# A helical minibinder against a fibronectin type-III domain

The binder covered a threonine-rich stretch of β-strands and adjoining loops on a fibronectin type-III domain-containing protein from Heyndrickxia ginsengihumi, reaching to the C-terminal tail of the chain shown. All structures and binding outcomes here were computed, and none was measured.

Target sequence: MQTVKQPQKVEQLHPNAPQNLQGTATVTTTDLSWDTVDGATYNVYRNDSKVASAITETSYYDTGLTGGTTYNYAVSAIVGGVESPKSEVLIITTQASGS

Starting binder, 79 residues in three helices: SEEERRQRRIRRLLRYIHRRLRRYHRRLAAAQAASGGSSPELAALEARLSEARQEKQRLLQEGPESVTPEGIRFLLANA

The two are predicted to dock like this:
């Protein structure tokens, strides 16, 4: 009996990008989470600027934000010193100030 | 090894802290959306978030031995 499995081409030079980046926002903060990439640490980017580097957790609490403002977030994974592409961008708008 | 056990303990404590942060953050977001301003409830939720952030900072900077017995009870009781 013959089982045919297509060999997977191993052409990847980097880890897979983190998946399912999501979050919630208050007026001045966001709380982000994403799926684990095995063996990874992570960089977190806000508006293309790195705001956290090489963290071991799959979540990030961002502070000091301006109310009613839209922020773009992305996360990359680092495995064996090699950084993945950034995740899909998460667009979050903070709540408007109550004044 | 001892270092591996220490790192597992740190990760476990971080999971508790992050679950706490996420829970209070969601409550704060809901309360802000409902009220549109400040209130004693909002201030209490902000204080809980600040406490959890301080415990995270101590854990990461000083290790698991630095988390106070009071901080540990807070994390466990409100998990």

Each trial swapped binder residues in the template, the best design so far, and was compared with it. Target residues are labelled as such, and all others are the binder's.

Trial 1. Leu14→Val and Ala29→Leu both changed helix 1. Leu14 had rested against target Glu57, and the backbone of Ala29 had hydrogen-bonded to target Gln95. Computed binding went down, so the starting design remained the template. The variant had no reliable placement, and either a shortened side chain at 14 or crowding at 29 could have been responsible.

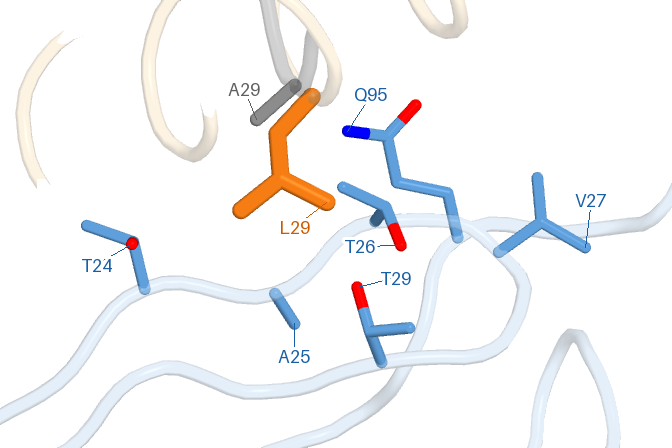
Ala29→Leu, overlaid on the template's pose near target Thr26 and Gln95, with the old side chain gray, the new one orange and target residues blue. Here and below, any dashes link polar atoms that lie close in one sampled model; the text follows the consensus of the predictions, so the two can differ.

Trial 2. His25→Arg came with Lys56→Gln. His25 had hydrogen-bonded to target Thr24 and Thr29 amid close packing that included target Asp31 and Tyr61, while Lys56 only grazed target Glu57. The swaps were predicted to impair binding and were dropped. The binder's position became uncertain, perhaps because flexible arginine could not reproduce the fit of a compact ring.

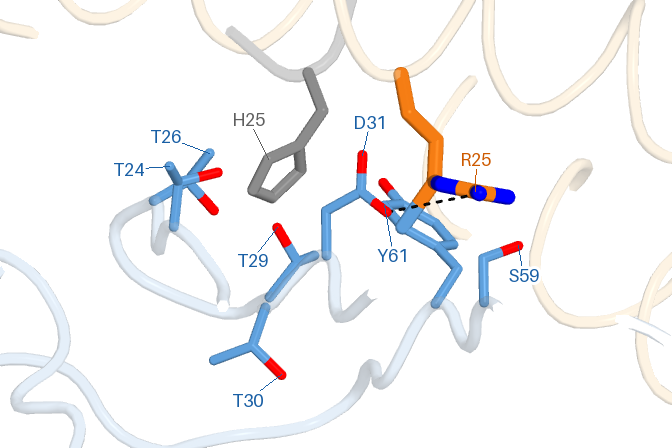
His25→Arg among target Thr24, Thr29, Asp31 and Tyr61.

Trial 3. Gln7→Glu, Lys56→Tyr and Leu60→Met changed residues with little hold on the target: only Lys56 brushed it, at target Glu57. Computed binding rose sharply, and this variant became the template. Tyr56 hydrogen-bonded to and lay against target Glu57, Met60 packed there too, and Glu7 stayed clear. The binder shifted, with Leu14 and His18 giving up their packing on that glutamate and Glu46 gaining a hydrogen bond to target Thr26. A firmer seat for helix 2 probably helped, though no swap was tested alone.

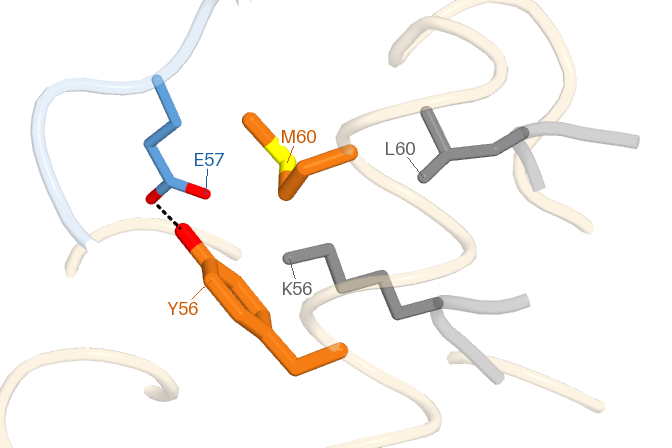
Lys56→Tyr and Leu60→Met beside target Glu57.

Trial 4. The swaps were Ala29→Val, Glu46→Pro and Tyr56→Asp. Ala29 had touched target Thr26, Tyr56 had held target Glu57, and Glu46 had hydrogen-bonded to the target's Thr26–Thr28 loop, including its backbone. The set was predicted to destabilize the complex greatly and was discarded. No dependable arrangement emerged. Proline cannot replace those hydrogen bonds and tends to disrupt helices, while aspartate may have repelled target Glu57.

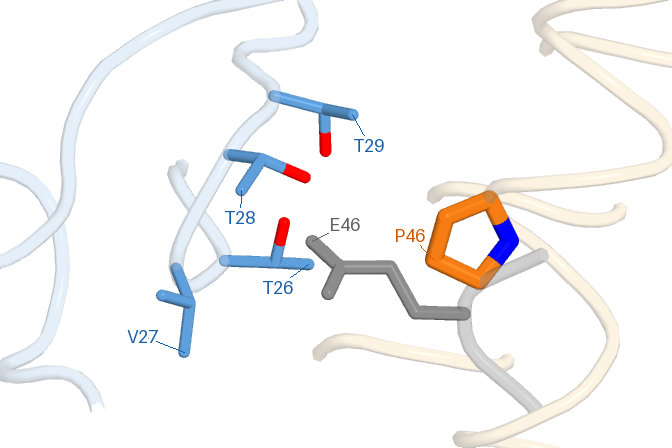
Glu46→Pro beside target Thr26, Val27, Thr28 and Thr29.

Trial 5. His25→Tyr, Gly37→Phe and Tyr56→Arg replaced the histidine bonded to target Thr24 and Thr29, a loop glycine skimming the target's tail, and a partner of target Glu57. Computed binding fell steeply, leaving the template unchanged. The variant could not be placed with confidence. Tyrosine may have been too large at 25, and any attraction between Arg56 and target Glu57 did not rescue the combination.

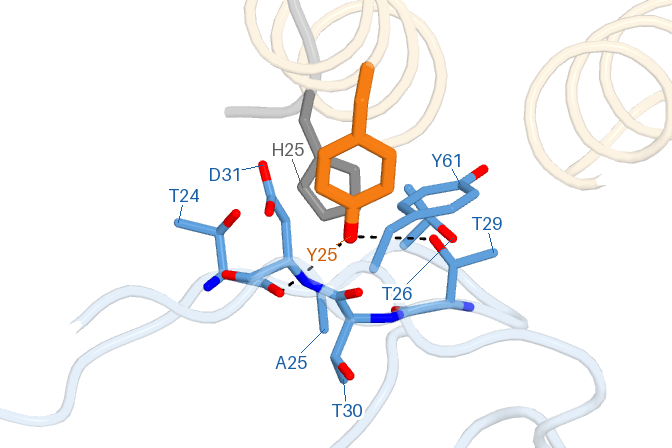
His25→Tyr among target Thr24, Thr26, Thr29 and Asp31.

Trial 6. His18→Lys, Ser38→Asp and Arg53→Gln were tried together. His18 and Arg53 had both hydrogen-bonded to target Ser59, and Arg53 also formed a salt bridge with target Asp31 and leaned on target Tyr61. Ser38 lay just within reach of the tail. The swaps were predicted to impair binding severely and were not kept. With the binding geometry unresolved, lost polar contacts were only one possible cause.

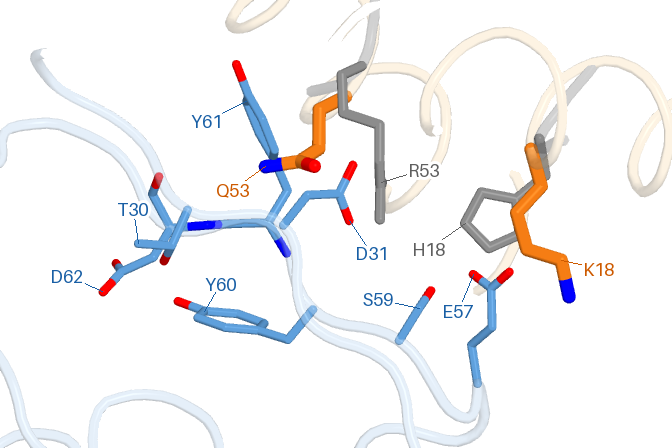
Arg53→Gln and His18→Lys, overlaid on the template's pose near target Asp31, Ser59 and Tyr61.

Trial 7. His25→Phe was joined by Gln32→Glu and Ser38→Pro. His25 had bonded to two target threonines, Ser38 had grazed the tail, and Gln32 had packed against target Thr26, Val27 and Gln95 while bonding to that valine's backbone. Computed binding dropped far below that of the template, which stayed. No trustworthy complex was found. Phenylalanine retains a ring but cannot hydrogen-bond, and glutamate lacks glutamine's donor group, so either loss may have mattered.

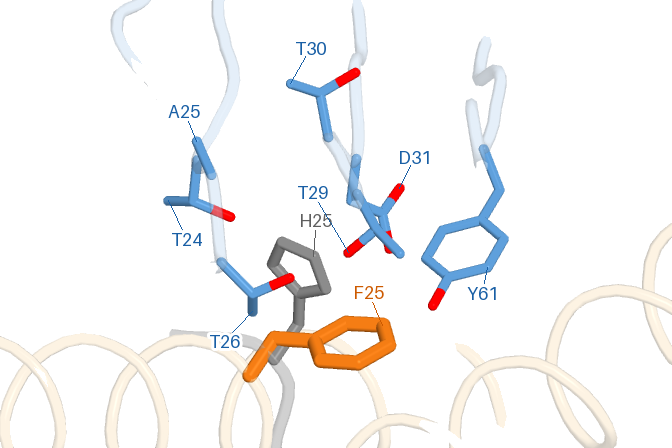
His25→Phe, overlaid on the template's pose near target Thr24, Thr26 and Thr29.

Trial 8. Arg22→Tyr, Ser38→Ala and Glu46→Lys altered a hydrogen-bond partner of target Ser33, a marginal tail contact and the glutamate holding the target's Thr26–Thr28 loop. A large destabilization of the complex was predicted, and the swaps were set aside. The binder found no well-defined position. Backbone NH groups and threonine hydroxyls can donate hydrogen bonds to a carboxylate, and lysine, itself a donor, was probably a poor substitute.

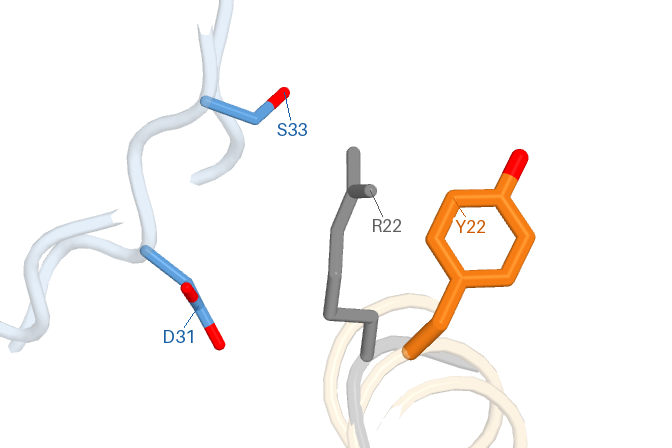
Arg22→Tyr, overlaid on the template's pose near target Asp31 and Ser33.

Trial 9. Arg53→Glu, Tyr56→His and Gln61→Asn all fell in helix 2, where the old residues had touched target Asp31, Ser59 and Tyr61 (Arg53), target Glu57 (Tyr56) and target Ile55 (Gln61). Computed binding went down heavily, and the template was retained. The docking was unreliable. Glu53 may have brought negative charge too near target Asp31, while the other swaps shortened side chains that had reached the surface.

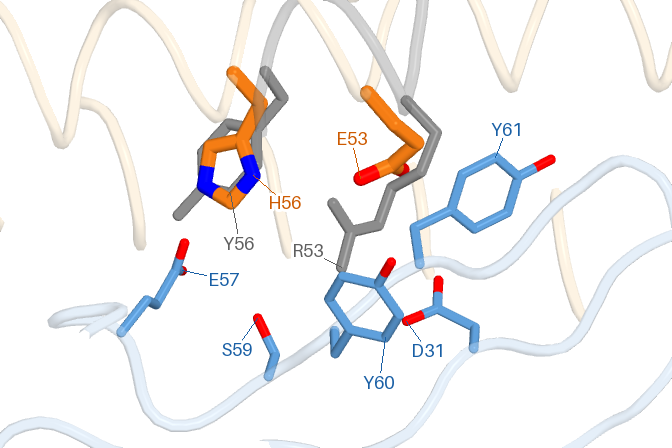
Arg53→Glu and Tyr56→His, overlaid on the template's pose near target Asp31, Glu57 and Tyr61.

Trial 10. Ala29→Ile and Ser50→Asn enlarged two small residues that had rested on target Thr26 and Tyr61, respectively. The pair was predicted to impair binding greatly and was rejected. Yet Ile29 packed along target Thr24 to Thr26, and Asn50 hydrogen-bonded to target Tyr61 and touched target Thr63. Meanwhile His25 lost its bond to target Thr29, and Arg22 its bond to target Ser33. The added bulk may have pushed helix 1 out of a better fit.

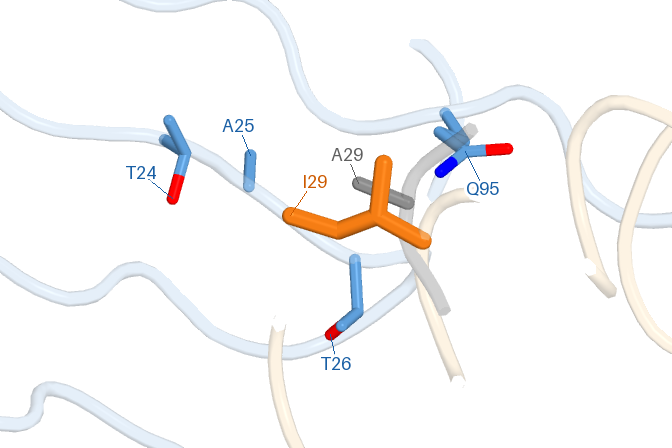
Ala29→Ile beside target Thr24, Ala25, Thr26 and Gln95.

Trial 11. Arg53→Met removed the salt bridge to target Asp31 and hydrogen bond to target Ser59, while Met60→Ala trimmed a residue lying on target Glu57. The pair was predicted to stabilize the complex, and both swaps entered the template. Met53 packed against target Thr29 and Tyr61, Ala60 still reached target Glu57, and Gln54 gained a hydrogen bond to target Thr63. The salt bridge was evidently dispensable here. A nonpolar chain may have suited the tyrosine ring better, although the gain could also have come from Ala60.

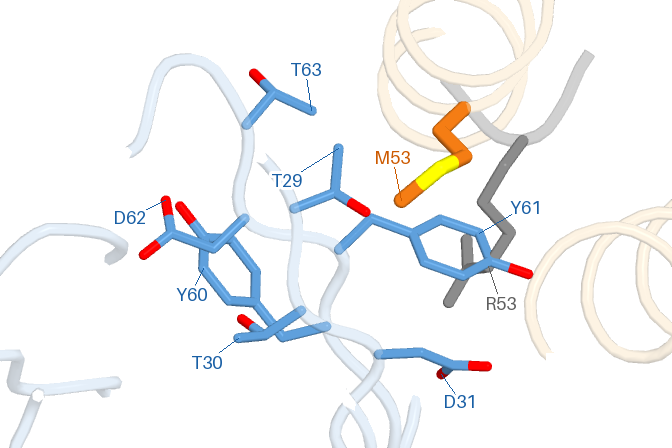
Arg53→Met near target Thr29, Asp31 and Tyr61.

Trial 12. Glu46→Tyr, Gln57→Trp and Ala60→Asn came next. Glu46 had gripped the target's Thr26–Thr28 loop, and Ala60 had touched target Glu57. Gln57 had lain on target Tyr60 and Tyr61, hydrogen-bonding to the latter's backbone. Computed binding plunged, so none was carried forward. No convincing placement remained, plausibly because bulky rings had replaced two well-fitted hydrogen-bonding groups.

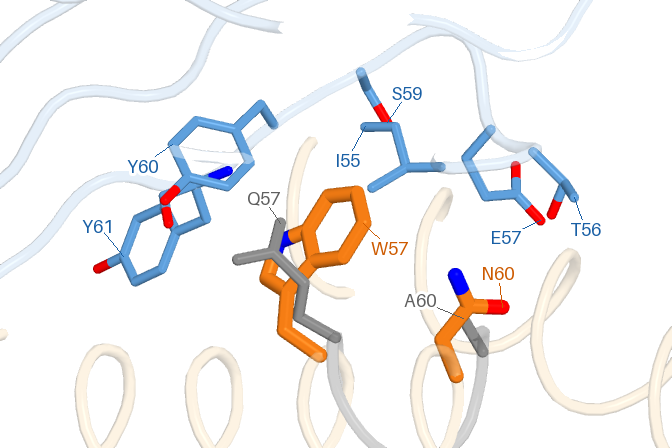
Gln57→Trp and Ala60→Asn near target Glu57, Tyr60 and Tyr61.

Trial 13. Leu21→Ala and Arg22→Glu changed neighbours in helix 1. Leu21 had packed against target Tyr61, and Arg22 by now formed a salt bridge with target Asp31. The swaps were predicted to destabilize the complex strongly and were abandoned. Ala21 made no lasting contact, Glu22 sat close to the like-charged target Asp31, and Tyr56 lost its packing on target Glu57. Repulsion and lost packing probably both contributed.

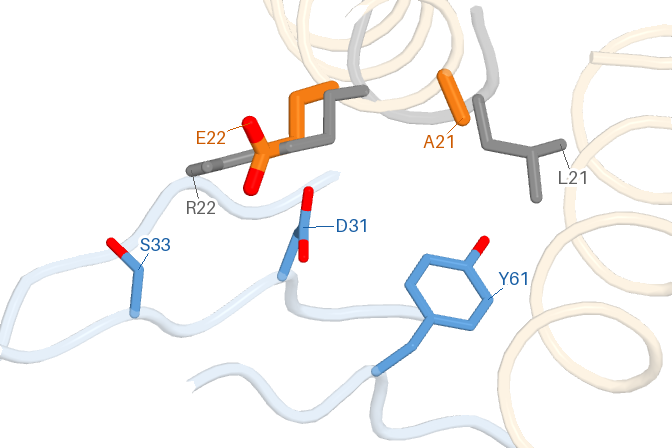
Arg22→Glu and Leu21→Ala near target Asp31, Ser33 and Tyr61.

Trial 14. Tyr24→Phe, Ala29→Ser and Gly71→Gln were combined. Of the old residues, only Ala29 had a steady contact, a backbone hydrogen bond to target Gln95. Computed binding went up, making this the new template. Ser29 kept that bond and added bonds to target Gln95 and the backbone of target Ala25, although Gln54 lost its bond to target Thr63. A small hydroxyl probably suited this tight polar spot. Phe24 and Gln71 stayed off the target but could have helped through the binder's fold.

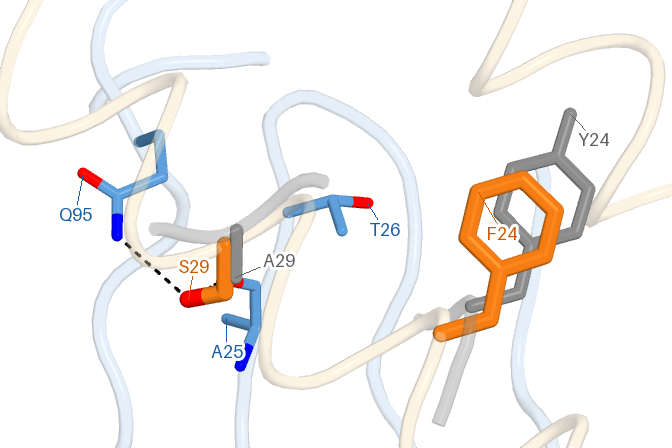
Ala29→Ser and Tyr24→Phe, with target Ala25, Thr26 and Gln95.

Trial 15. Ser29→Phe and Gln57→Leu put nonpolar groups in place of side chains bonded to target Ala25 and Gln95 (Ser29) and to the backbone of target Tyr61 (Gln57). Binding was predicted to be impaired, and the template stood. Phe29 touched target Thr24, and Leu57 still packed on target Tyr60 and Tyr61, but the hydrogen bonds at both positions were gone, as was the one from His25 to target Thr24. New bonds from His18 to target Ser59 and Tyr61 apparently did not compensate.

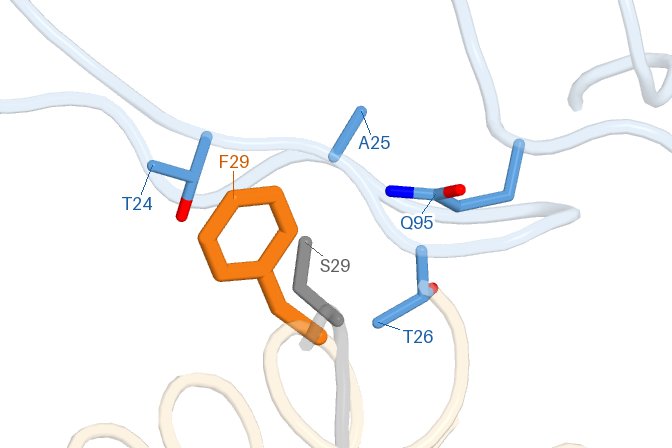
Ser29→Phe beside target Thr24, Ala25, Thr26 and Gln95.

Trial 16. Leu28→Glu, Ser50→Ala and Ala60→Tyr replaced residues resting on target Thr26, Tyr61 and Glu57, respectively. Computed binding declined, and the variant was not adopted. Glu28 and the binder's new Tyr60 kept the same partners, but Ala50 only skimmed nearby target threonines. His18 gained contacts while His25 and Gln54 stopped packing on target Tyr61. Loosening around that ring may have been the cost, though the contacts did not single out a swap.

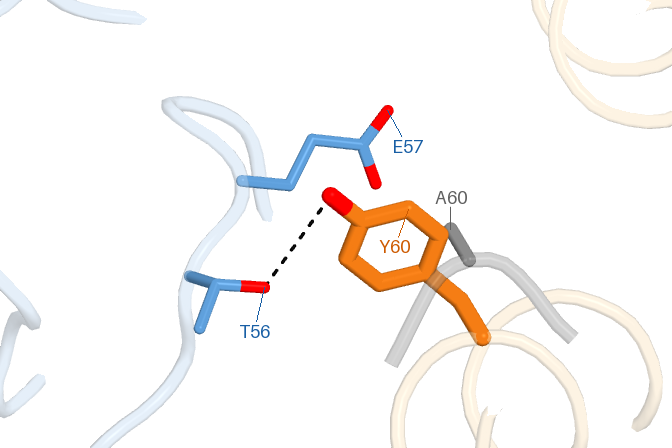
Ala60→Tyr beside target Thr56 and Glu57.

Trial 17. His25→Asn, Glu46→Leu and Gln57→Phe changed three hydrogen-bonding residues, whose partners had included target Thr24 and Thr29, the target's Thr26–Thr28 loop, and the backbone of target Tyr61. They were predicted to impair binding drastically, so the template held. The complex could not be modelled reliably. Asparagine is polar but lacks histidine's packing surface, and the other two side chains cannot hydrogen-bond, so all three sites may have suffered.

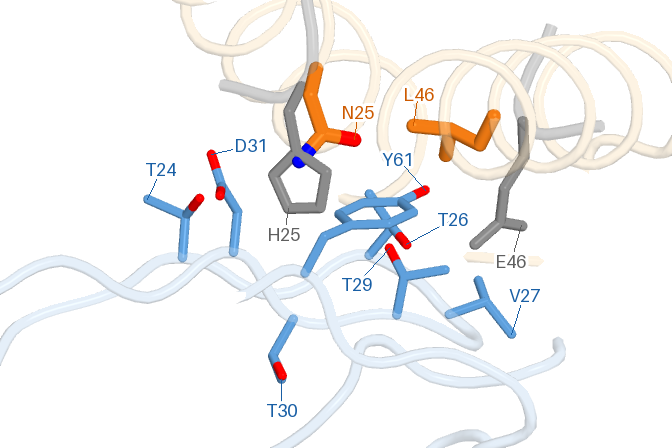
His25→Asn and Glu46→Leu, overlaid on the template's pose near target Thr24, Thr26, Val27 and Thr29.

Trial 18. His18→Asn, Leu28→Tyr and Gly37→Met involved lighter contacts. His18 had brushed target Glu57 and Ser59, Leu28 had packed on target Thr26, and Gly37 had grazed the tail. Computed binding went down markedly, and the swaps were dropped. Asn18 hydrogen-bonded to target Tyr61, Tyr28 stayed on target Thr26, and Met37 made no stable contact. Ser38 lost its backbone bond to target Ser97, perhaps because the loop needed glycine's flexibility, while His25 lost packing on target Tyr61 and Gln32 on target Val27.

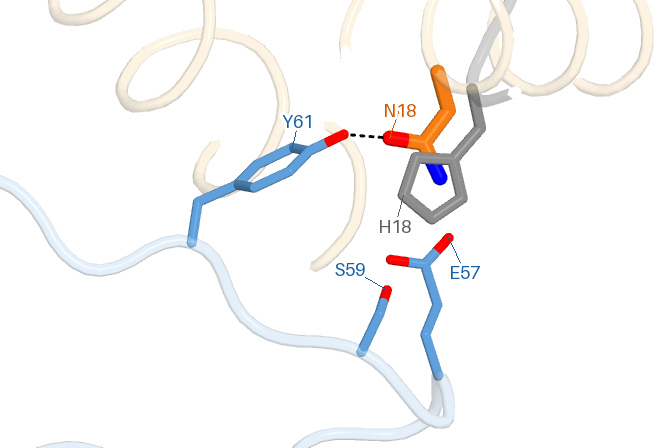
His18→Asn near target Glu57, Ser59 and Tyr61.

The best design was the template from trial 14, with a confidently modelled interface and far better predicted binding than the start. It carried Gln7→Glu, Tyr24→Phe, Ala29→Ser, Arg53→Met, Lys56→Tyr, Leu60→Ala and Gly71→Gln.

Final sequence: SEEERRERRIRRLLRYIHRRLRRFHRRLSAAQAASGGSSPELAALEARLSEAMQEYQRLAQEGPESVTPEQIRFLLANA

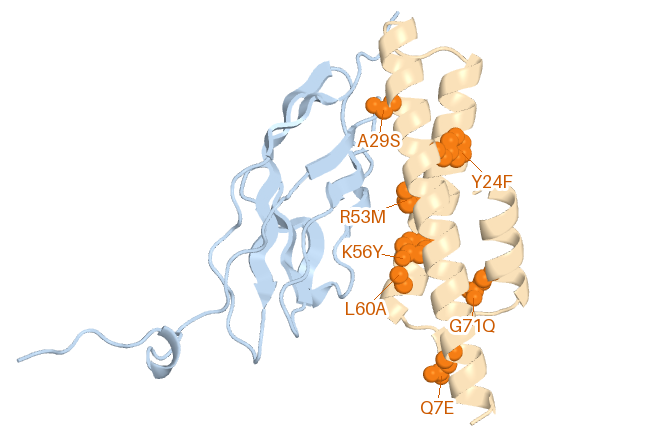
The whole final complex, with the target pale blue, the binder pale orange and side chains that differ from the start as orange spheres.

What this target wanted had to be inferred from grouped swaps. On helix 1, the predictions favored histidine at 25, combining compact packing with hydrogen bonds to target Thr24 and Thr29. They also favored a positive Arg22 opposite target Asp31, a small polar Ser29 between target Ala25 and Gln95, and Leu28 and Gln32 against target Thr26.

On helix 2, they favored a carboxylate at 46 for the target's Thr26–Thr28 loop. Target Tyr61 was best covered by a small Ser50, a nonpolar Met53 and glutamines at 54 and 57, the last also bonding to its backbone. Target Glu57 suited the ring and hydroxyl of Tyr56, with alanine sufficient at 60.

The predictions argued against replacing His25, Glu46 or Tyr56, putting large nonpolar groups at 29, bringing acidic side chains near target Asp31, and giving up the hydrogen bond of Gln57. Above all, they disfavored new contacts that came at the expense of the existing fit around His25.